# A nanobody against an archaeal helix-turn-helix protein

The target is an HTH domain-containing protein from a Candidatus Bathyarchaeota archaeon: MYILRLSDLEKYILRTLSSSDKPLTCIEIARKLGIDGRKIAGKLRALKRLNYVIESDKKYSITHRGRDALLDL

The starting binder is a 114-residue nanobody: QVQLVESGGGLVQVGGSLRLSCVVSGSIPSLGVMGWYRQAPGKRREMVADILGDGSTFYAGSVKGRFTISRDNAKKTSYLQMNNVKPEDTGVYYCRLFSDDDYWGQGTQVTVSS

Predicted structure:
């Protein structure tokens, strides 16, 4: 049984996506956070593997599971 | 090299208001996420509010509607406006700068008197 622990950066990425009306690119997420896009890209891959985000046409959106992870269920 | 200095803490009456400030000194390429956290005696440090680089804000449920975080990037400063304070708001308030590195201030005491 995994004990899932999101880093602070992963949480900030999910918060950014959860408050957005539209899917966002890695660059748009980085700009909104004011953080290096290379750090964002690595975390997006991790979040996608967990099915907390989905990617389509280089844009990311939060999933239902991602929203639940923010609530610390 | 980078330092965060909180100010504005002190004694405030229940229902009153207080404004905290955090000034970032030193050279930093990007301000990133600015935030406020608090810790009461015997409790874990908890998030109070975060403000992202684009100005988007997030609040703990216990302070939503009463506290407002804001930032002035030209002054490298974040603010926490605390309105309608309650006894449970008593604690040490820390500002945070989460950027390429994670920076914390030394904390400022807020005490809500009944």
């Amino acid at each position: 049984m995994y004990i899932l622990r999101l880093s602070d950066l992963e949480k900030y990425i999910l918060r950014t996506l959860s408050s957005s009306d539209k899917p966002l690119t890695c660059i748009e997420i980085a700009r909104k956070l004011g953080i290096d896009g290379r750090k964002i890209a690595g975390k997006l891959r991790a979040l996608k593997r967990l099915n907390y985000v989905i990617e389509s046409d280089k844009k990311y959106s939060i999933t239902h599971r991602g929203r639940d992870a923010l609530l610390d269920l | 090299q980078v330092q965060l200095v909180e100010s504005g803490g002190g004694l405030v009456q229940v229902g009153g208001s207080l404004r905290l400030s955090c000034v970032v000194s030193g050279s930093i390429p990007s301000l990133g996420v600015m935030g406020w956290y608090r810790q009461a005696p015997g409790k874990r440090r908890e998030m109070v509010a975060d403000i992202l680089g684009d100005g988007s804000t997030f609040y703990a449920g216990s302070v939503k509607g009463r506290f407002t975080i804001s930032r002035d990037n030209a002054k490298k400063t974040s603010y926490l406006q605390m309105n309608n304070v309650k006894p449970e708001d008593t604690g040490v308030y820390y500002c945070r700068l989460f950027s390429d590195d994670d920076y914390w201030g030394q904390g400022t005491q807020v005490t809500v008197s009944s």

Numbering runs sequentially along each chain and follows no antibody scheme. The site spans a helical face of the target (D8, L9, Y12, R15, T16, S19), a second helical stretch (R31, K32, L33), a loop (G34, I35, D36) and nearby K39. All structures and binding effects here are computed, not measured. Each step mutates the best binder so far, called the parent sequence.

## The surface around target Y12

Step 1 sets D to H at position 50 and F to Y at position 58 against the parent sequence, and the predicted advantage goes to the parent. Binder D50 hydrogen-bonds to target Y12 and forms a salt bridge with R15, whereas histidine only rests against Y12. Binder position 58 also loses steady contact with target R15 and S19. The missing charge pair is a plausible cause, though either mutation could contribute.

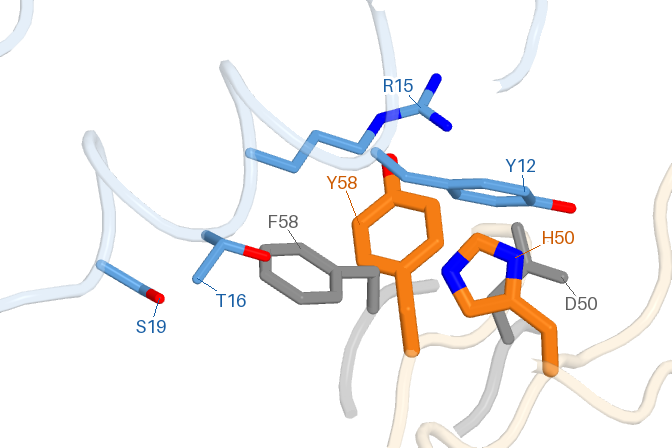
D to H at position 50 and F to Y at position 58 near target Y12, R15 and S19, with old side chains gray, new ones orange and target residues blue. Each close-up shows one of several predicted models, with close polar atoms joined by dashes; a bond that most other predictions lack is treated as absent in the text.

In step 2, the form with D to G at position 54 and F to H at position 98 is predicted to grip less tightly. Glycine keeps the backbone hydrogen bond to target K32 but has no side chain for the salt bridge. Histidine keeps target L9 and Y12 but lets go of D8 and I35. Both losses may matter.

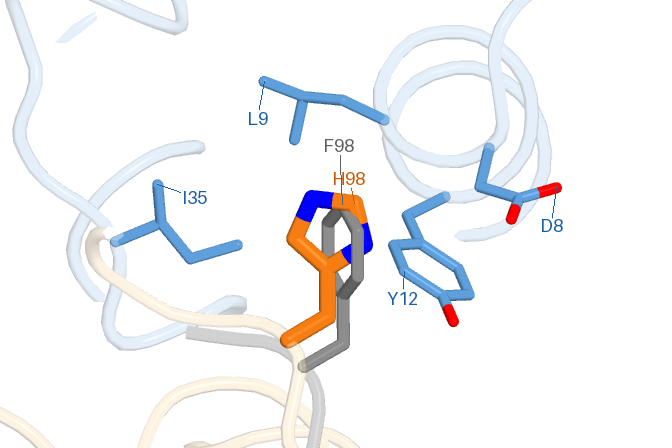
F to H at position 98, with target D8, L9, Y12 and I35.

Step 3 changes V to P at position 33, and computationally this binder compares unfavorably with the parent sequence. Proline still touches target Y12 and adds L33 and I35, so the contacts do not explain the result. Its ring may constrain the CDR1 backbone awkwardly.

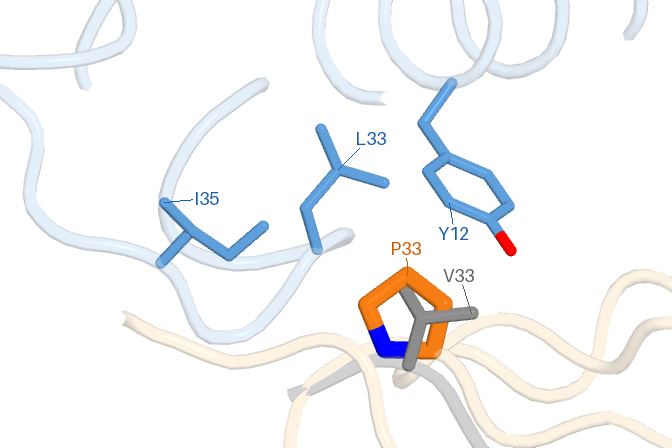
V to P at position 33, with target Y12, L33 and I35.

## CDR3 and target I35 and K39

Step 4 pairs F to Y at position 98 with D to G at position 100, and is expected to come out level with the parent sequence. Tyrosine preserves the aromatic packing against target L9, Y12 and I35. Glycine gives up a salt bridge and a hydrogen bond to target K39.

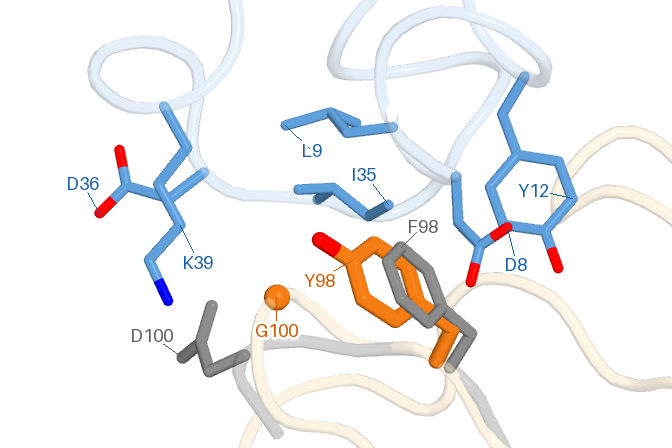
F to Y at position 98 and D to G at position 100, with target L9, Y12, I35 and K39.

Step 5, D to S at position 100 versus the parent sequence, is a predicted tie. The backbone hydrogen bond to target K39 survives while the salt bridge goes, suggesting that this charge pair adds little. Neither tied variant is kept.

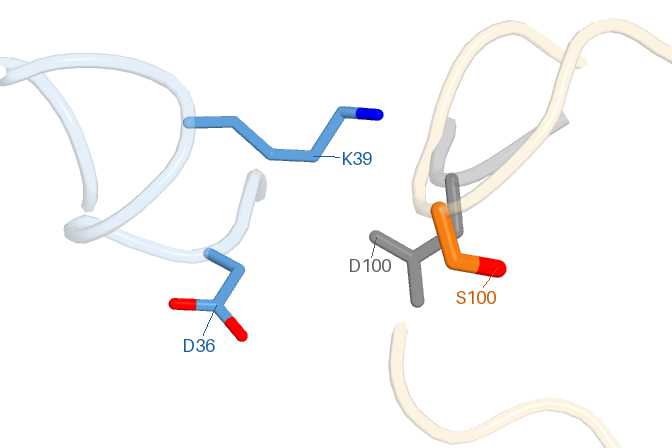
D to S at position 100, with target D36 and K39.

With L to S at position 52 and F to K at position 98, the step 6 binder has a looser modelled grip. Serine still touches target L33, but lysine retains only Y12 from the patch that phenylalanine covers. A flexible, charged chain probably suits the nonpolar target L9 and I35 poorly, although its effect is not isolated here.

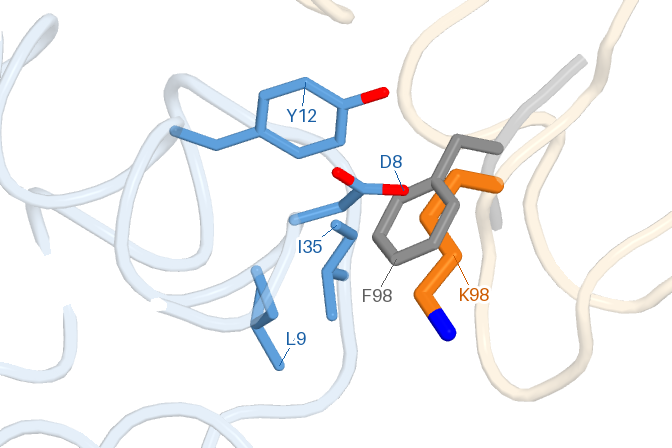
F to K at position 98, with target D8, L9, Y12 and I35.

## CDR1 and CDR2, from target R15 to the loop

Step 7 makes F to Y at position 58 alone, and the computed binding compares favorably with the parent sequence. Either ring lies against target R15 and S19, while binder D50 leaves target Y12 and packs against R15. These contacts do not clearly explain the gain, but the result points to the histidine as the likely problem in step 1. Binder Y58 is carried forward.

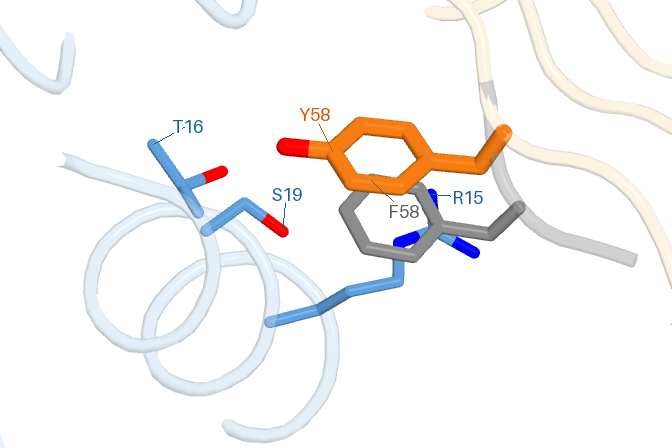
F to Y at position 58, with target R15, T16 and S19.

Step 8 combines S to Y at position 30 with L to F at position 52, and is expected to finish ahead of the parent sequence. Tyrosine trades serine's hydrogen bond to the target G34 backbone for packing along G34, I35 and D36. Where leucine touches target K32 and L33, phenylalanine spans Y12, R15 and L33. Broader coverage by either ring could explain the gain, and both are kept.

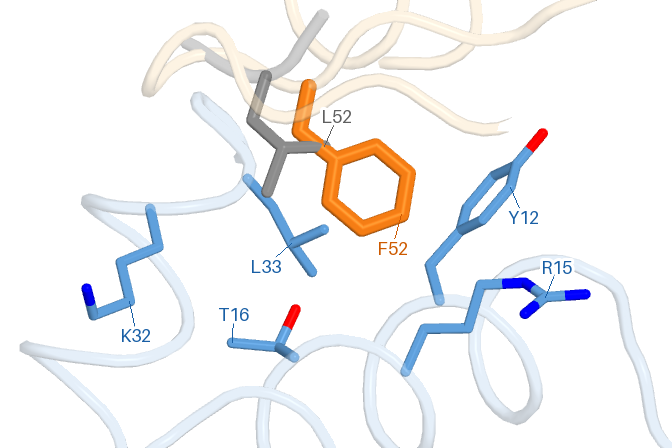
L to F at position 52, with target Y12, R15, K32 and L33.

Step 9 weighs Y to N at position 30 against this new parent sequence, and the prediction favors the parent. Asparagine only grazes target G34, I35 and D36, which suggests that the ring's broad contact with the loop is useful in itself.

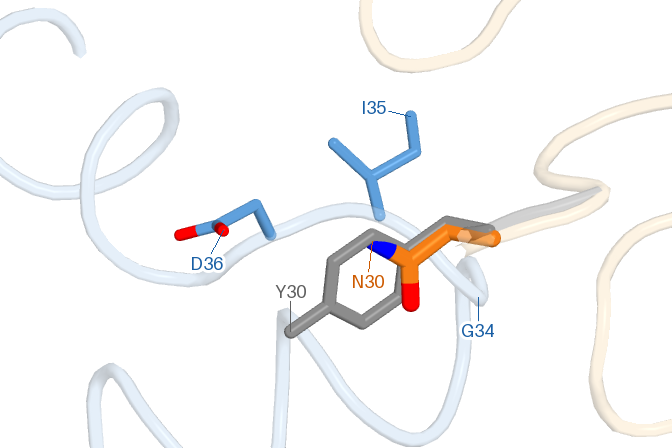
Y to N at position 30, with target G34, I35 and D36.

In step 10, the form with F to Y at position 52 and G to N at position 53 is predicted to hold the target more tightly. Now bearing a hydroxyl, binder Y52 hydrogen-bonds to target R15, T16 and the Y12 backbone while still covering L33. Binder N53 keeps the backbone bond to target K32, loses the one to L33, and adds a bond to the R31 backbone and contact with G34. The new polar links plausibly help, though the credit cannot be divided. Both mutations join the parent sequence.

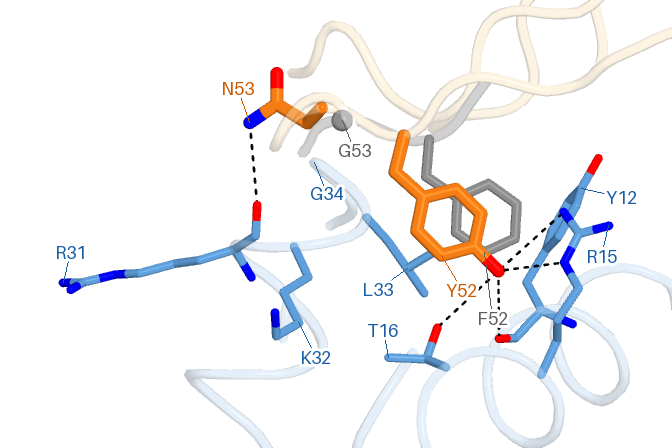
F to Y at position 52 and G to N at position 53, with target Y12, R15, T16 and R31 through G34.

Step 11 brings Y to E at position 52 and F to M at position 98, and the binder fares worse computationally than the parent sequence. Glutamate keeps a hydrogen bond to target T16 and gains a salt bridge with K32, but loses the bonds to Y12 and R15. Methionine reaches only target Y12. The new charge pair apparently cannot make up for the two rings.

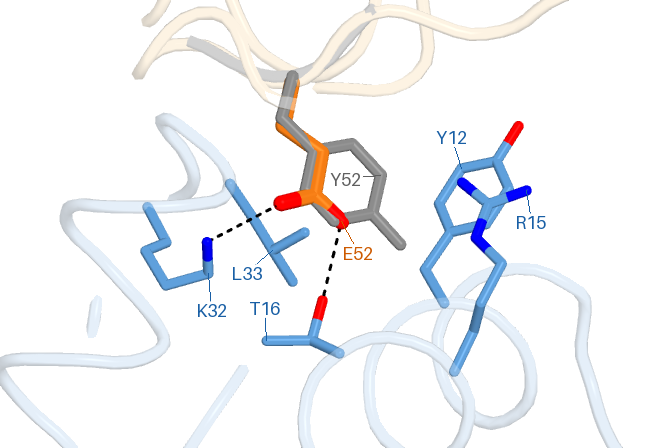
Y to E at position 52, with target Y12, R15, T16, K32 and L33.

Step 12 reverts Y to F at position 58, which is predicted to draw level with the parent sequence. Packing against target R15 and S19 persists, and only a hydrogen bond that the tyrosine now makes to S19 disappears. Given step 7, the hydroxyl's value seems to depend on its neighbors. Binder Y58 stays.

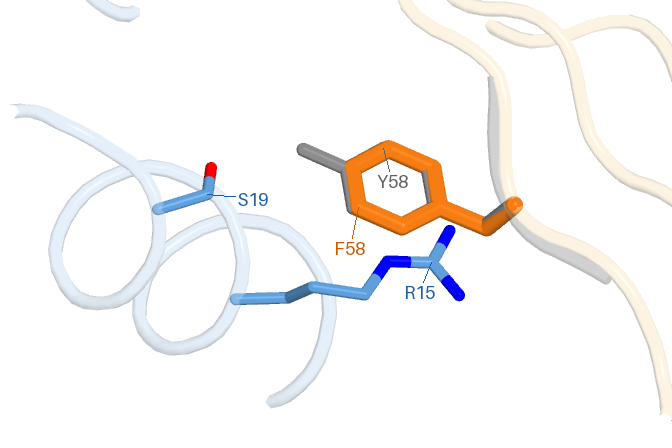
Y to F at position 58, with target R15 and S19.

Step 13 compares D to L at position 54 plus S to G at position 99 with the parent sequence, and the parent has the modelled advantage. Leucine lies against target R31 and K32 and keeps the backbone bond, but cannot form the K32 salt bridge. Binder position 99 hardly meets the target either way, so the lost charge is the likelier cause, consistent with step 2.

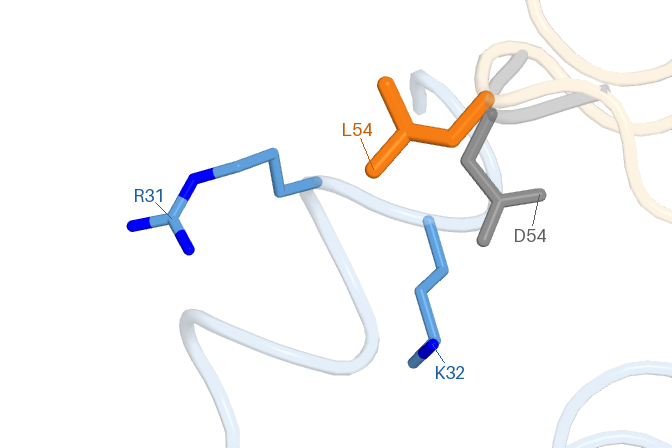
D to L at position 54, with target R31 and K32.

## The two target helices and the adjoining loop

In step 14, the form with V to L at position 33 and Y to F at position 58 has a far weaker predicted grip. The leucine still touches target Y12 but trades packing against target L33 for a backbone bond. Binder G32 and D54 lose their backbone bonds to target G34 and K32, and the phenylalanine misses target S19. Since the position 58 mutation alone is neutral in step 12, the bulkier leucine probably disturbs the fit.

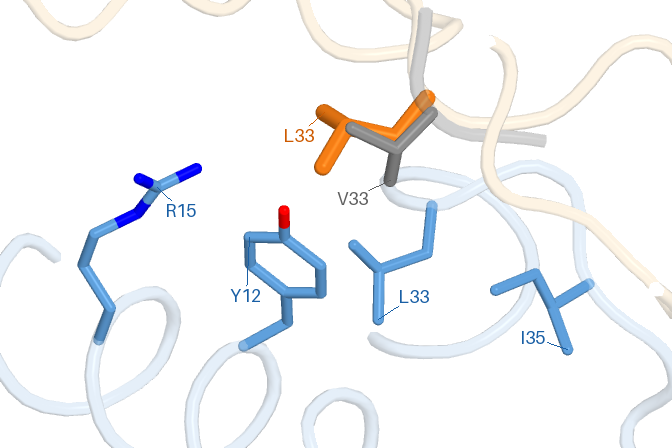
V to L at position 33, with target Y12, R15, L33 and I35.

Step 15 carries Y to Q at position 30 and F to L at position 98, and its computed binding is much poorer than that of the parent sequence. Glutamine stops packing against target D36 but hydrogen-bonds to the I35 and D36 backbone. Leucine keeps target L9, Y12 and I35, losing D8. These modest changes do not explain so large a drop, though flat rings may fit both surfaces more closely.

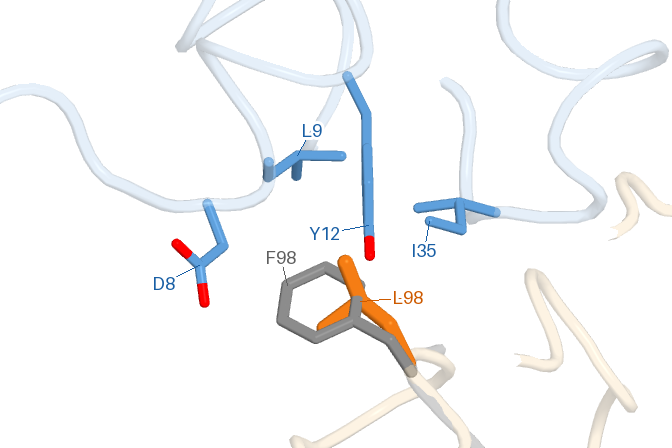
F to L at position 98, with target D8, L9, Y12 and I35.

Step 16, with D to N at position 50 and Y to R at position 58, is expected to fall far behind the parent sequence. Asparagine removes the salt bridge to target R15, and arginine puts a positive charge beside that same residue. Binder Y52 also loses its hydrogen bonds to target R15 and T16. Together the mutations probably turn local attraction into repulsion.

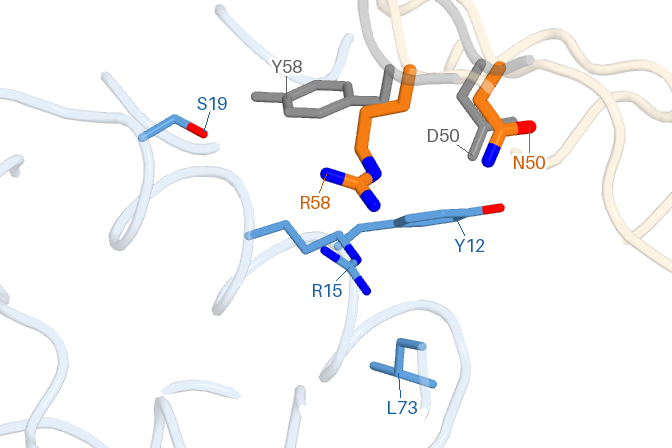
D to N at position 50 and Y to R at position 58, with target Y12, R15, S19 and L73.

Step 17 sets V to G at position 33 against the parent sequence, and the parent has a large predicted advantage. Valine sits against target Y12 and L33, whereas the glycine variant cannot be placed reliably, leaving its contacts unknown. Removing the side chain may open a gap or loosen CDR1.

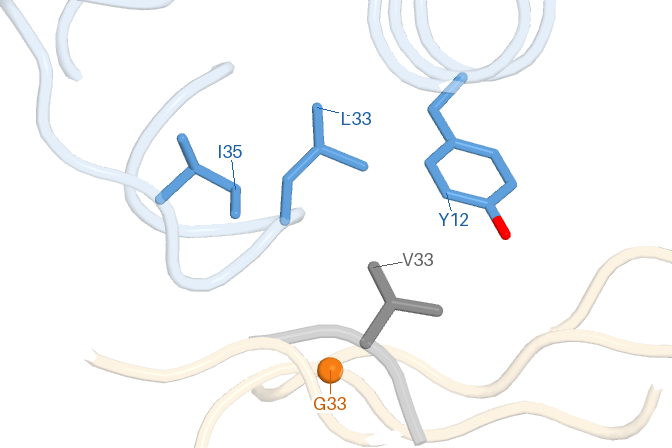
V to G at position 33, with target Y12, L33 and I35.

In step 18, the form with G to S at position 32 is predicted to hold on less firmly. Serine still hydrogen-bonds to the target G34 backbone and adds contact with I35, but binder Y30 loses its packing along the target loop. Even a small side chain here seems to displace that ring.

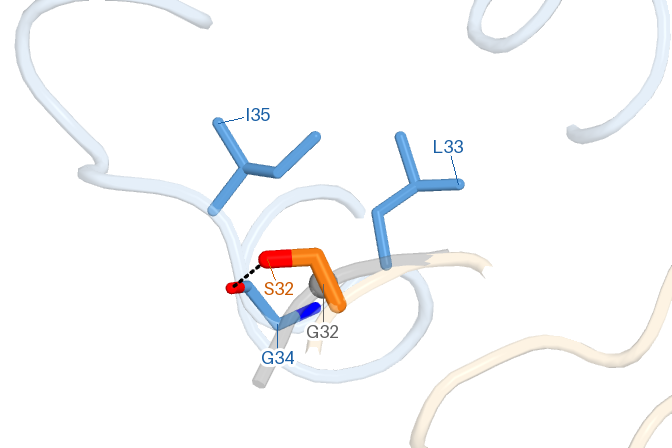
G to S at position 32, with target L33, G34 and I35.

## The whole interface

The best design comes from step 10, and its predicted binding is far better than that of the starting nanobody: QVQLVESGGGLVQVGGSLRLSCVVSGSIPYLGVMGWYRQAPGKRREMVADIYNDGSTYYAGSVKGRFTISRDNAKKTSYLQMNNVKPEDTGVYYCRLFSDDDYWGQGTQVTVSS

It carries S to Y at position 30, L to Y at position 52, G to N at position 53 and F to Y at position 58.

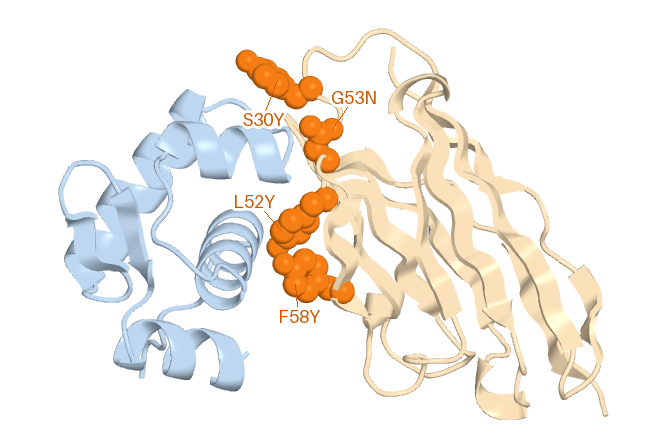
The final complex, with the target pale blue, the binder pale orange and side chains that differ from the start as orange spheres.

The predictions favor aromatic rings on several patches. Binder Y30 covers the target loop, and F98 covers target L9, Y12 and I35, where tyrosine also appears tolerated. Binder Y52 links the two helical stretches, accompanied by N53 bonding to the target backbone. In the final setting, either tyrosine or phenylalanine at position 58 suits target R15 and S19.

The predictions also favor acidic residues at binder positions 50 and 54, facing target R15 and K32, although that evidence comes from paired mutations. The charge at position 100 looks dispensable. CDR1 appears to need a close fit, with glycine at position 32 and valine at 33, where proline, leucine and glycine all fare worse. The changes to avoid are those that disturb this fit, replace the rings with nonaromatic side chains or put a positive charge next to target R15.